Design review: an 85-residue minibinder against complex I assembly factor 6

The target is NADH dehydrogenase (ubiquinone) complex I, assembly factor 6, from Pentapetalae, a protein that helps build the first complex of the respiratory chain. Nothing here was measured: the structures are models, and every change in binding reflects how a structure prediction model rated that variant's interface.

Target sequence: MKGASNTLRSAFSFCVQQVRTYDYHHYLCLLELPPDMRKAAFALRAFNVETSKAMDVASDPRIGLMRLLWWQEAIDKIYSSKSIDQPVAQALASVISDHKISKGWLKRSVEARINDARRDPNDIPNSISELEKYAEDTVSTLLYTTLQSDGIRSTAADHAASHIGKASGLLLLLRSLPYHASKSRQGSYIPIEVALKHGVFG
Starting binder sequence: MRRRRRRRRERIARPARRARQANDAVARLTSDDRIRPVFVLPVDYVAPDLEFDPDEPDDPATDRIAAILLERAEDQLERFVESFR

Folding the sequences together gives this model.
């Protein structure tokens, strides 16, 4: 019995459990992939679960940010073949060497989440293009890495993945608006000085 | 009042209908091994089955942001469907 083999088997089992628990719709989708491609797909989706949940599971936003910064460094370690004691990172390290997945896409995803975590929760997005970029950085990049893991290297496939990833990310942002509205009340703020001047409130 | 809530719910449902159209396009293309794994994975999770959201905010700035998000998401779904022509 090899400890490395058991450790890696446990790491992939953890990835499957995380996706099944926190991303059930993709758990069902991934079951339709060929068996030899499922390991990469589950590792990538588990990575998405870990990074998308980092701020949500922490009661202190600084702890959530530190988890994202940990992932930023973990990606560098994974691509440098350094040892990491975290099951999703272990699964990714195995998958990356087998499937030639680009480091840049994973780093863009984590960087976008770090930038969002550092944003003043009362700030309004400057433009819809910023929200669309966030959607691409967090969702389309996951699709680009999935294409790479399936051996698909096509500009046309990347363009289709870009469009559906942006749409997905924008719809996820839309579904989160009641939660984000409580955090970014400045954006929903009515010009109270104008209202008071013209007697609208009173 | 009720008209505004119905219009907001209708605006949210429109991108869901376009996501179903994209999912139907993916279903037509499931025999294409080069494309299938990508489009089966993302489309299902973006087609929320929301007919009503009792927690929907009734607030002008949130409504404006929601309208912009819906318009841009719908444009991207149209471009996705068009990428199969």
């Amino acid at each position: 019995m090899k400890g490395a083999s058991n450790t890696l088997r446990s790491a992939f089992s953890f990835c499957v459990q995380q996706v099944r628990t926190y991303d059930y719709h993709h758990y069902l989708c991934l079951l339709e992939l060929p068996p030899d491609m499922r390991k990469a797909a589950f590792a990538l989706r588990a990575f998405n679960v870990e990074t998308s949940k980092a701020m949500d599971v922490a009661s202190d936003p600084r702890i959530g940010l530190m988890r994202l910064l940990w992932w930023q460094e973990a990606i560098d370690k994974i691509y440098s073949s350094k040892s990491i004691d975290q099951p999703v990172a272990q699964a990714l390290a195995s998958v990356i060497s087998d499937h030639k997945i680009s480091k840049g896409w994973l780093k863009r995803s984590v960087e976008a989440r770090i930038n969002d975590a550092r944003r003043d929760p009362n700030d309004i997005p400057n433009s819809i293009s910023e929200l669309e970029k966030y959607a691409e950085d967090t969702v389309s990049t996951l699709l680009y890495t999935t294409l790479q893991s399936d051996g698909i290297r096509s500009t046309a496939a990347d363009h289709a993945a870009s469009h559906i990833g942006k749409a997905s990310g924008l719809l996820l942002l839309l579904r989160s608006l009641p939660y984000h509205a409580s955090k970014s009340r400045q954006g929903s703020y009515i010009p109270i000085e104008v209202a008071l001047k013209h007697g609208v409130f009173g | 009042m009720r008209r505004r809530r119905r219009r907001r719910r209708e605006r949210i449902a429109r991108p869901a209908r376009r996501a179903r159209q994209a999912n139907d396009a993916v279903a037509r293309l499931t025999s294409d091994d080069r494309i299938r794994p990508v489009f089966v994975l993302p489309v299902d999770y973006v087609a929320p089955d929301l007919e009503f959201d009792p927690d929907e905010p009734d607030d002008p700035a949130t409504d404006r942001i929601a309208a912009i998000l819906l318009e841009r998401a719908e444009d991207q779904l149209e471009r996705f469907v068009e990428s199969f022509r």

The starting binder laid its second and third helices across a mostly helical, largely greasy face of the target. From the second helix, Phe39 covered the target's Ala160, Ala161 and Ile164, Val38 met Leu147, and Tyr45 lay on Ser168 and Leu172. From the third, Leu69 reached the target's Leu173, Leu174 and Leu177, and Phe80 met Ala160 and Ile164. Polar contacts were fewer: the binder's Arg72 paired its charge with the target's Glu132, and Gln76 hydrogen-bonded to Glu132 and His163.

The first round tested Thr62Ser. Thr62, on the binder's third helix, had rested against the target's Leu177. Affinity for the target after this substitution was predicted to be reduced. The model could not settle the variant into a dependable position, so there were no new contacts to read. Serine lacks threonine's methyl group, and losing that bit of greasy surface beside a leucine may have mattered. The starting design remained the parent sequence.

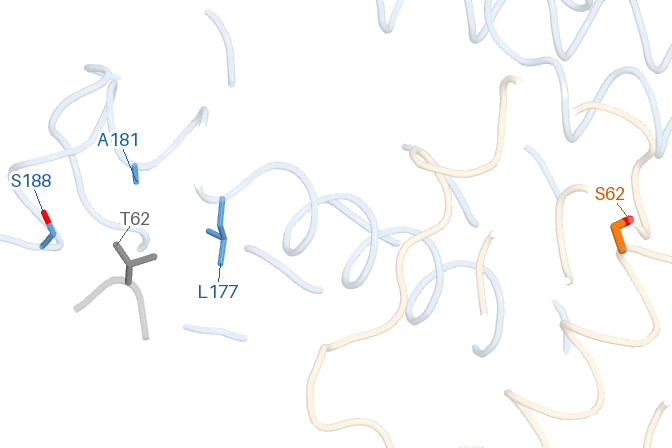
Thr62Ser laid onto the earlier pose, with the old side chain gray, the new one orange and the target's Leu177, Ala181 and Ser188 blue. In every panel, a dashed line is a polar contact in that particular model; only those that persist from model to model count as bonds in the text.

The second round combined Pro42Val + Tyr45Phe + Ala61Leu. Pro42 had only grazed the target's His26, Tyr45 had covered Ser168 and Leu172, and Ala61 had made no steady contact. With all three in place, computed binding fell sharply, and no reliable placement emerged. The round could not say which substitution was responsible, and the parent sequence stood.

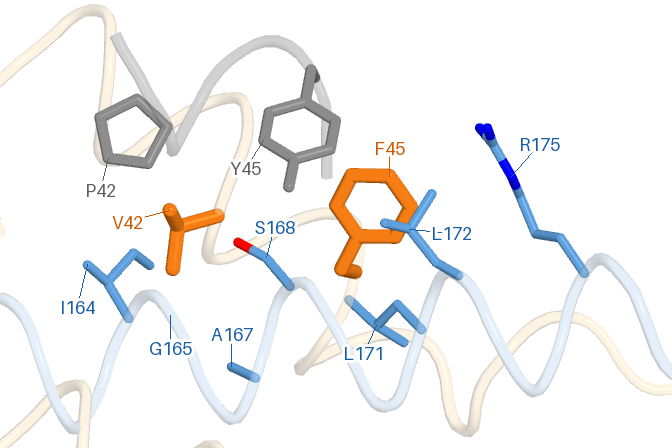
Tyr45Phe and Pro42Val laid onto the earlier pose, near the target's Ile164, Ser168, Leu171, Leu172 and Arg175.

Next came Ile68Gln, on the third helix, where the isoleucine had touched the target's Ile128. The variant was predicted to bind more tightly than the parent sequence, and it became the new parent. Gln68 still lay against Ile128, and the neighboring Leu69 now reached that residue too, while Tyr45 lost Ser168. Glutamine's carbon chain can cover a greasy neighbor while its end stays polar, which may suit this spot, though the contacts alone do not prove it.

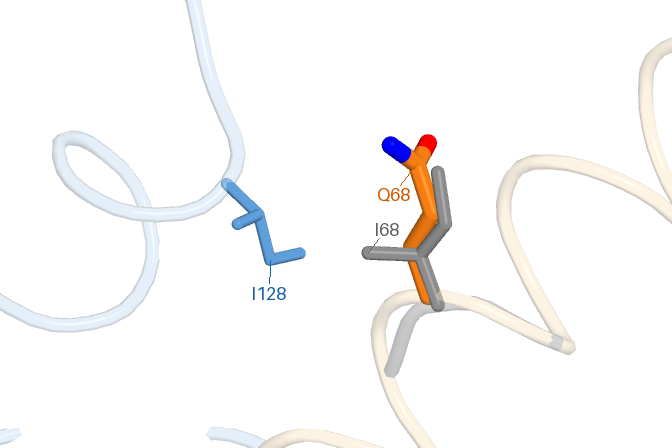
Ile68Gln beside the target's Ile128.

The following round made Val38Ala + Arg72Glu + Arg79His + Phe80Leu. Val38 had sat among the target's Leu143, Thr146 and Leu147; Arg72 had formed its salt bridge with Glu132; Arg79 had touched His163; and Phe80 had covered Ala160 and Ile164. A binder given this set would be expected to bind the target much worse. No trustworthy pose came back. Arg72Glu would set one negative charge against another at Glu132, a plausible contributor, but the four were never separated here. The parent sequence was kept.

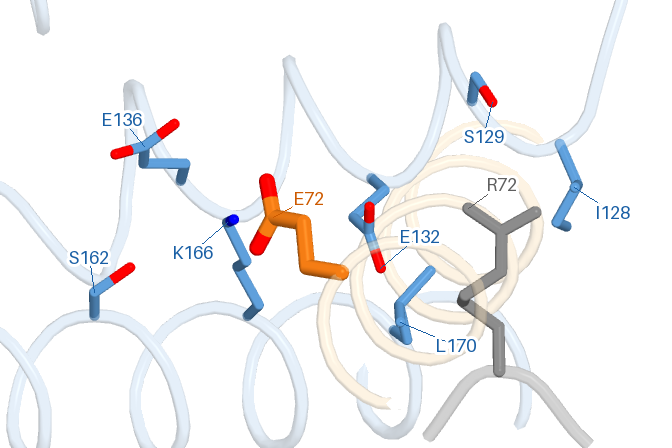
Arg72Glu laid onto the earlier pose, near the target's Ile128, Glu132, Lys166 and Leu170.

Then Asp53Phe + Ala61Gly + Ser83His were tried together. Neither Asp53, in a loop, nor Ala61 had a steady target contact, and Ser83 only brushed Ala160. Predicted binding came out about equal to that of the parent sequence, which was retained. Phe53 and Gly61 still touched nothing steadily, and His83 just grazed the target's His159. With so little contact gained or lost, a level result is unsurprising.

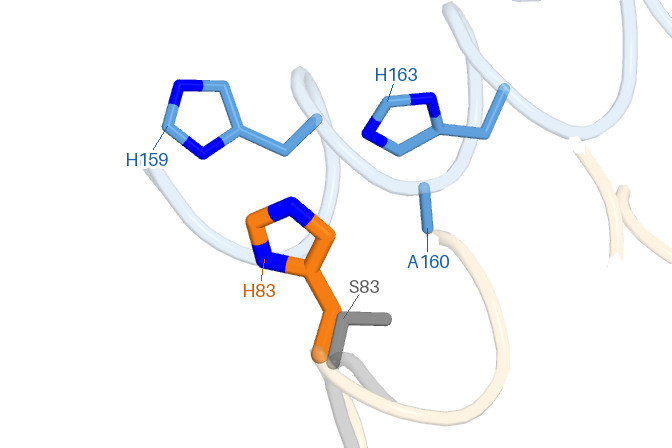
Ser83His near the target's His159, Ala160 and His163.

Another four-part round carried Asp33Asn + Phe39Leu + Asp44Gln + Arg79Glu. Asp33 had grazed the target's Leu33, Phe39 had covered Leu147, Ala160 and Ala161, Asp44 had hydrogen-bonded to Arg175 through its backbone, and Arg79 had met His163. Affinity for the target was predicted to be greatly reduced, with no settled pose. Phe39Leu gives up a large aromatic surface over a greasy patch, which may have contributed, but no single substitution can be blamed. The parent sequence did not change.

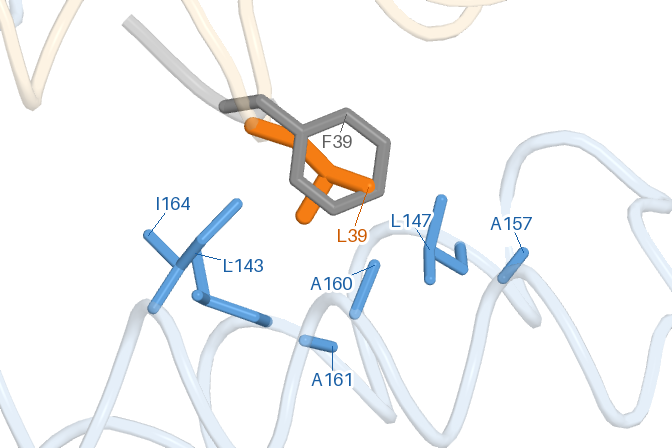
Phe39Leu over the target's Leu143, Leu147, Ala157, Ala160, Ala161 and Ile164.

Pro37Ala + Leu41Ala + Asp49Val + Gln76Asn followed. Pro37 had touched the target's Leu33, Leu41 had met Ile164 and Ser168, Asp49 had no steady contact, and Gln76 had hydrogen-bonded to Glu132 and His163. With these in place, modelled binding rose by a large margin, and all four were carried into the new parent sequence. The whole pose shifted. Val49 now lay on the target's Leu171, Leu172 and Arg175, Ala37 met Met37, Ala41 met Cys29, and Asn76 kept both hydrogen bonds. The binder's unchanged Arg34 gained salt bridges to the target's Asp36 and Asp150. Those charge pairs, and a greasy valine in place of an acid, are likely reasons, but the four shares cannot be divided.

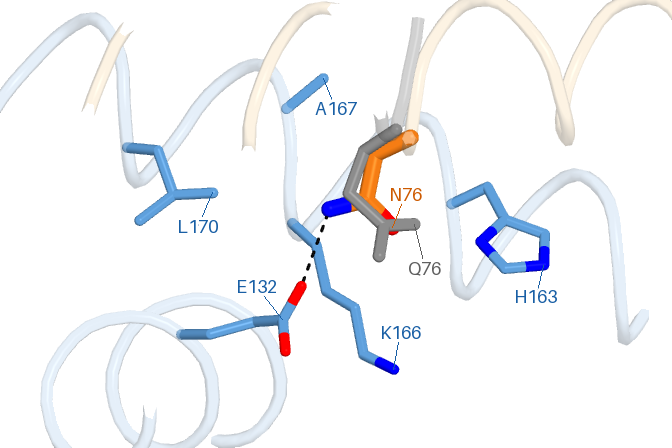
Gln76Asn near the target's Glu132, His163, Lys166, Ala167 and Leu170.

Asp53Phe was next tested alone on this new parent, where Asp53 still had no steady contact. The complex was predicted to bind about as tightly as the parent sequence, which was kept. Phe53 did now reach the target's Leu174, a sensible greasy pairing that evidently added little by itself.

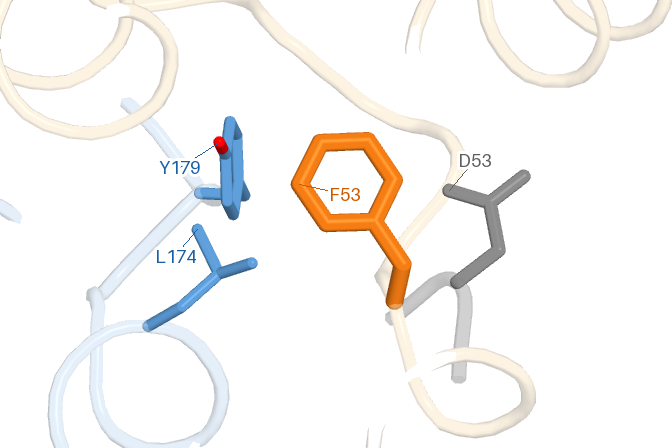
Asp53Phe near the target's Leu174 and Tyr179.

Tyr45Phe also got a round of its own. In the shifted pose, Tyr45 lay on the target's His25 and Leu172. A binder given this substitution would likely bind the target no differently, and the parent sequence stayed. Phe45 held both contacts and added Ser168, while Leu69 lost Leu177. The ring seems to do most of the work here, with the hydroxyl dispensable.

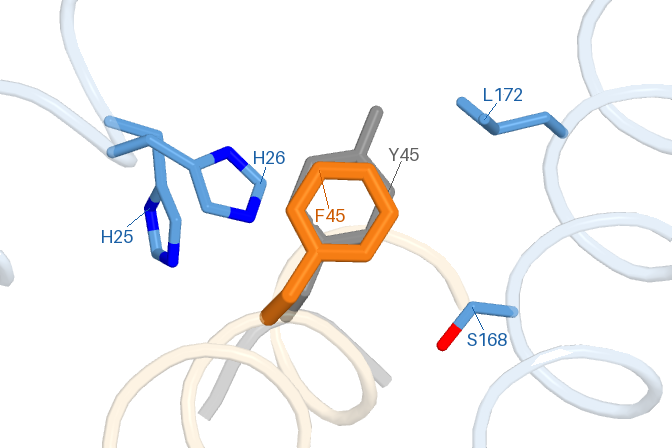
Tyr45Phe near the target's His25, His26, Ser168 and Leu172.

Pro42Ala came next, with Pro42 now resting on the target's Leu143 and Ile164. Binding was predicted to come out weaker than for the parent sequence, which was not replaced. Ala42 kept both contacts, but Ala37 lost Met37 and Pro54 lost Pro178. Alanine lacks the ring that stiffens proline's backbone, so a looser helix start or bend may be the cost, though that is only an inference.

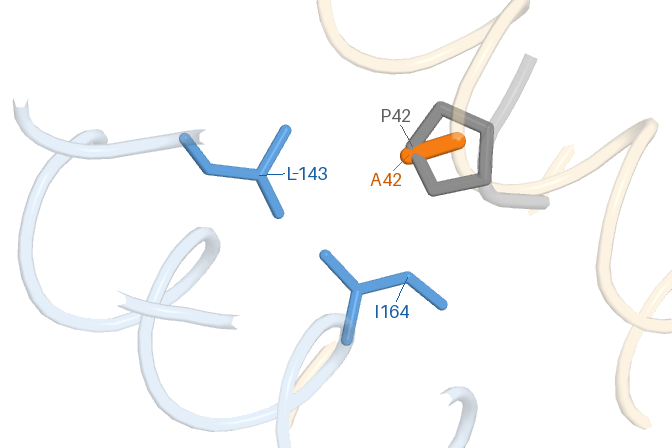
Pro42Ala near the target's Leu143 and Ile164.

The next round joined Val49Ile + Ile65Tyr + Phe80Leu + Ser83Arg. Val49 had covered the target's Leu171, Leu172 and Arg175, Ile65 had met Leu177, Phe80 had met Ala160 and Ile164, and Ser83 had touched Ala160. Predicted affinity was far lower, and the parent sequence held. Ile49 and Leu80 kept their partners. Tyr65 left Leu177 for Ile128 and Leu131, and hydrogen-bonded to the backbone of Asn126; Arg83 turned to His159. Swapping a compact greasy residue for a larger, more polar one at 65 may have hurt, but the round does not isolate it.

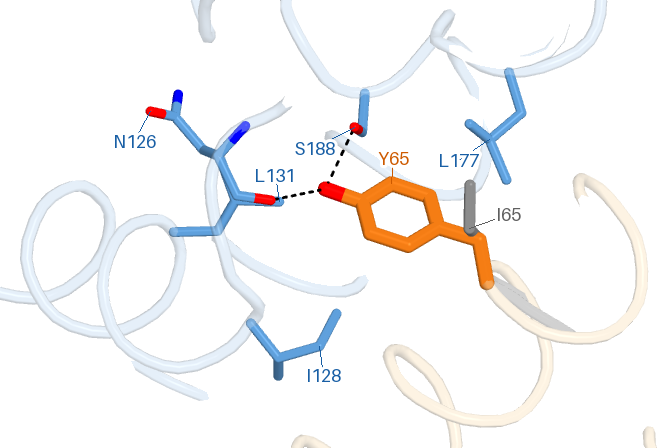
Ile65Tyr near the target's Asn126, Ile128, Leu131 and Leu177.

Val43Ile + Asp44Asn + Leu70Phe + Arg79Gln were then combined. Val43 had rested on the target's Ile164, Asp44 had grazed His25, Leu70 had met Leu174, and Arg79 had met His163. This variant was predicted to bind much less tightly than the parent sequence, which remained in place. Every replacement kept its predecessor's partner, so the contacts do not explain the drop.

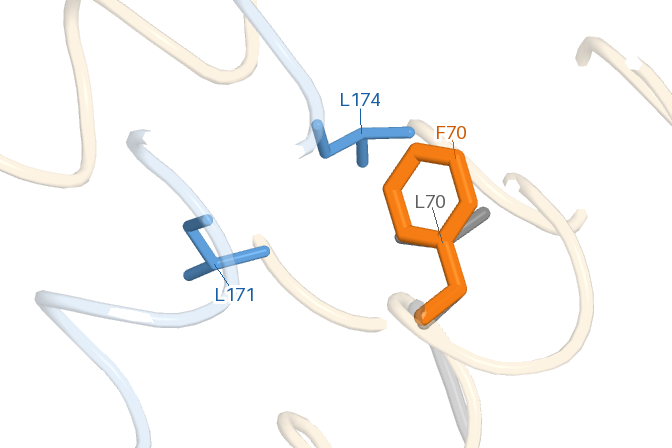
Leu70Phe near the target's Leu171 and Leu174.

Pro42Phe + Ser83Asp + Phe84Tyr made up the next round. Pro42 had touched the target's Leu143 and Ile164, while Ser83 and Phe84 had both met Ala160. With the three in place, computed binding fell steeply, and the parent sequence was kept. Phe42 held Leu143 but lost Ile164, Asp83 made only glancing contacts, and Tyr84 stayed on Ala160. The bulk of phenylalanine may fit poorly at 42, but the blame is shared among three substitutions.

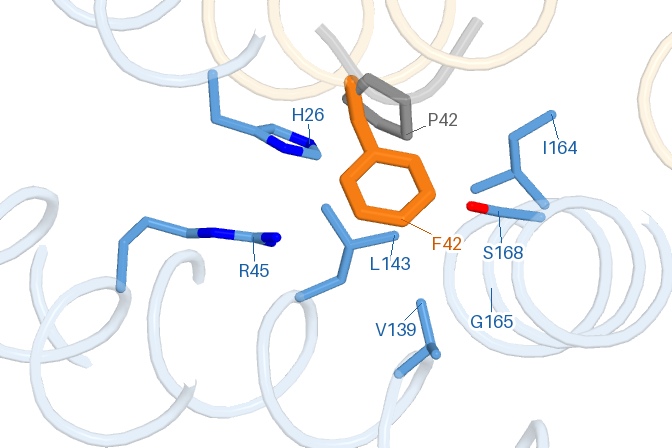
Pro42Phe near the target's His26, Leu143, Ile164 and Ser168.

Phe52Tyr was a single substitution near the end of the second helix, where Phe52 had lain against the target's Arg175. Given this change, the binder would be expected to bind the target worse, so the parent sequence stood. Tyr52 had no steady contact. Farther off, Arg34 lost its salt bridge to the target's Asp150, Ala37 lost Met37 and Phe39 lost Ala157, although Ala41 gained His26. The broken charge pair is one plausible cost.

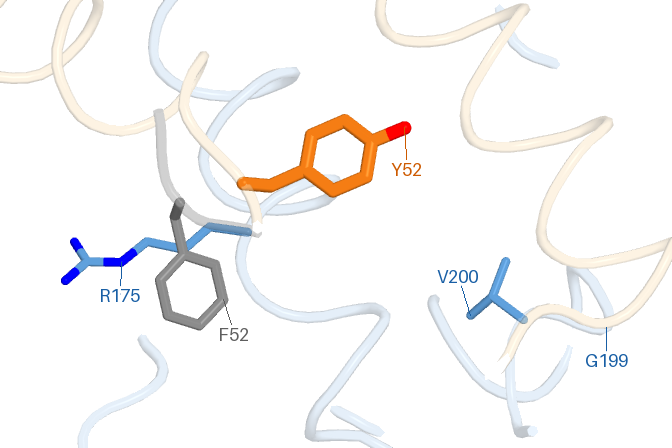
Phe52Tyr near the target's Arg175, Gly199 and Val200.

Asp44Tyr + Tyr45Val + Pro54Arg + Ala66Ile came next. Asp44 had grazed the target's His25, Tyr45 had covered His25 and Leu172, Pro54 had met Pro178, and Ala66 had brushed Leu174 and Leu177. Affinity was predicted to be essentially unchanged, and none of the four was adopted. Tyr44 now met Cys29 and Ile66 sat firmly on both leucines, but Val45 lost Leu172 and Thr62 lost Leu177. Gains and losses may have offset one another.

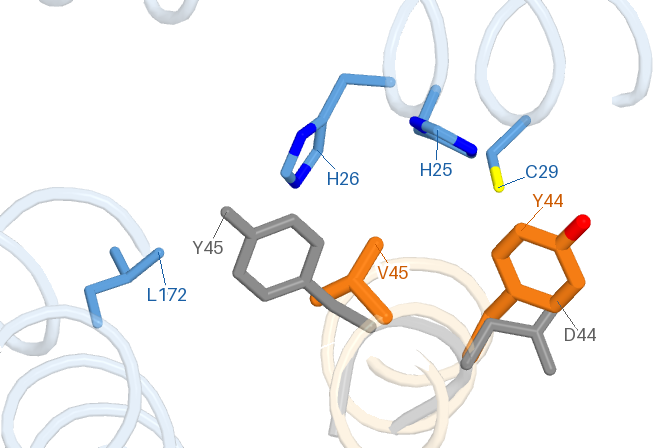
Tyr45Val and Asp44Tyr near the target's His25, His26, Cys29 and Leu172.

The round after that carried Pro48Met + Asp53Phe + Ala73Ile. Neither Pro48 nor Asp53 had a steady contact in the parent, and Ala73 had touched the target's Leu171. Predicted binding was stronger than for the parent sequence, and all three were carried forward. Met48 reached His25, Phe53 reached Leu174, and Ile73 covered both Leu170 and Leu171. Asp44 also gained a hydrogen bond to His25, and Tyr45 one to Arg175. Added greasy surface is the likeliest reason. Since Asp53Phe alone had been neutral, the gain probably owes more to the other two or to the combination.

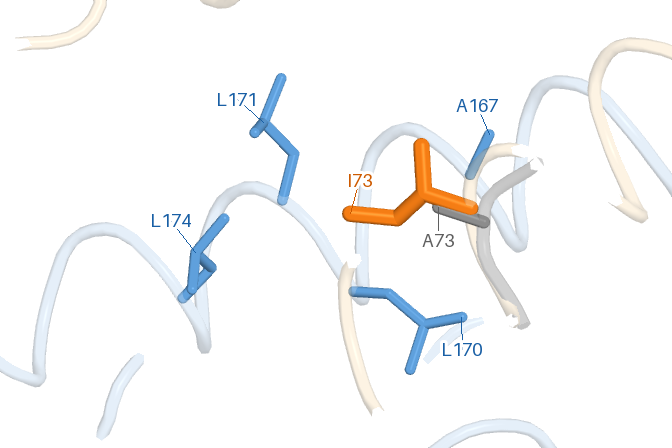
Ala73Ile near the target's Ala167, Leu170, Leu171 and Leu174.

Ser83His was then tried alone on that parent, in which Ser83 touched the target's His159 and Ala160. The complex was predicted to bind about as tightly as before, so serine stayed. His83 kept both partners, while Phe39 lost Ala157. The larger ring brought no new partner, in keeping with the level result.

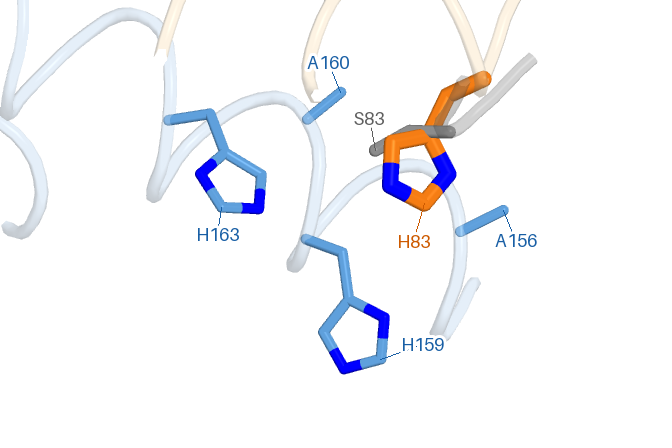
Ser83His near the target's Ala156, His159, Ala160 and His163.

The best design overall was therefore the parent from the Pro48Met + Asp53Phe + Ala73Ile round, which also carried Ile68Gln, Pro37Ala, Leu41Ala, Asp49Val and Gln76Asn. It was predicted to bind far better than the starting design, with a confidently modelled interface.

Best binder sequence: MRRRRRRRRERIARPARRARQANDAVARLTSDDRIRAVFVAPVDYVAMVLEFFPDEPDDPATDRIAAQLLERIEDNLERFVESFR

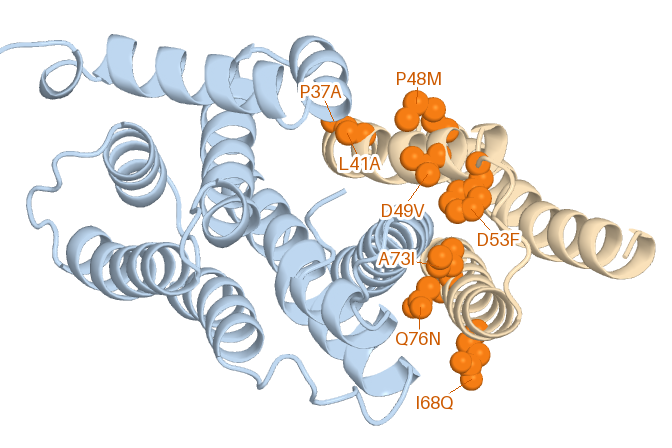
The whole complex, with the target pale blue, the binder pale orange and the side chains that differ from the start shown as orange spheres.

For the next binder, the predictions favor a greasy core with a few well-placed charges. On the second helix, Phe39 should stay large and aromatic over the target's Leu147, Ala160 and Ile164, and position 49 wants a greasy side chain such as valine against Leu171. Pro42 is best left alone: alanine alone was predicted to weaken binding, and valine and phenylalanine appeared only in groups that fared badly. Phe52 and Thr62 also look worth keeping, since even their close relatives tyrosine and serine scored worse alone. On the third helix, isoleucine at 73 suits Leu170 and Leu171, with methionine at 48 as its untested-alone companion, and glutamine at 68 beats isoleucine beside Ile128.

Among the polar positions, Arg34 facing the target's Asp36 and Asp150, Arg72 facing Glu132, and Asn76 bonding to Glu132 and His163 form the set to protect. Acids facing Glu132 are best avoided. Changes to Arg79 or Phe80 occurred only in groups with large predicted losses, so caution is sensible there, though neither is proven essential. Positions 45, 53 and 83 have more room: phenylalanine at 45 or 53 and histidine at 83 were each neutral alone. Arginine and aspartate at 83 came only in losing groups, so that freedom may not extend to charged side chains.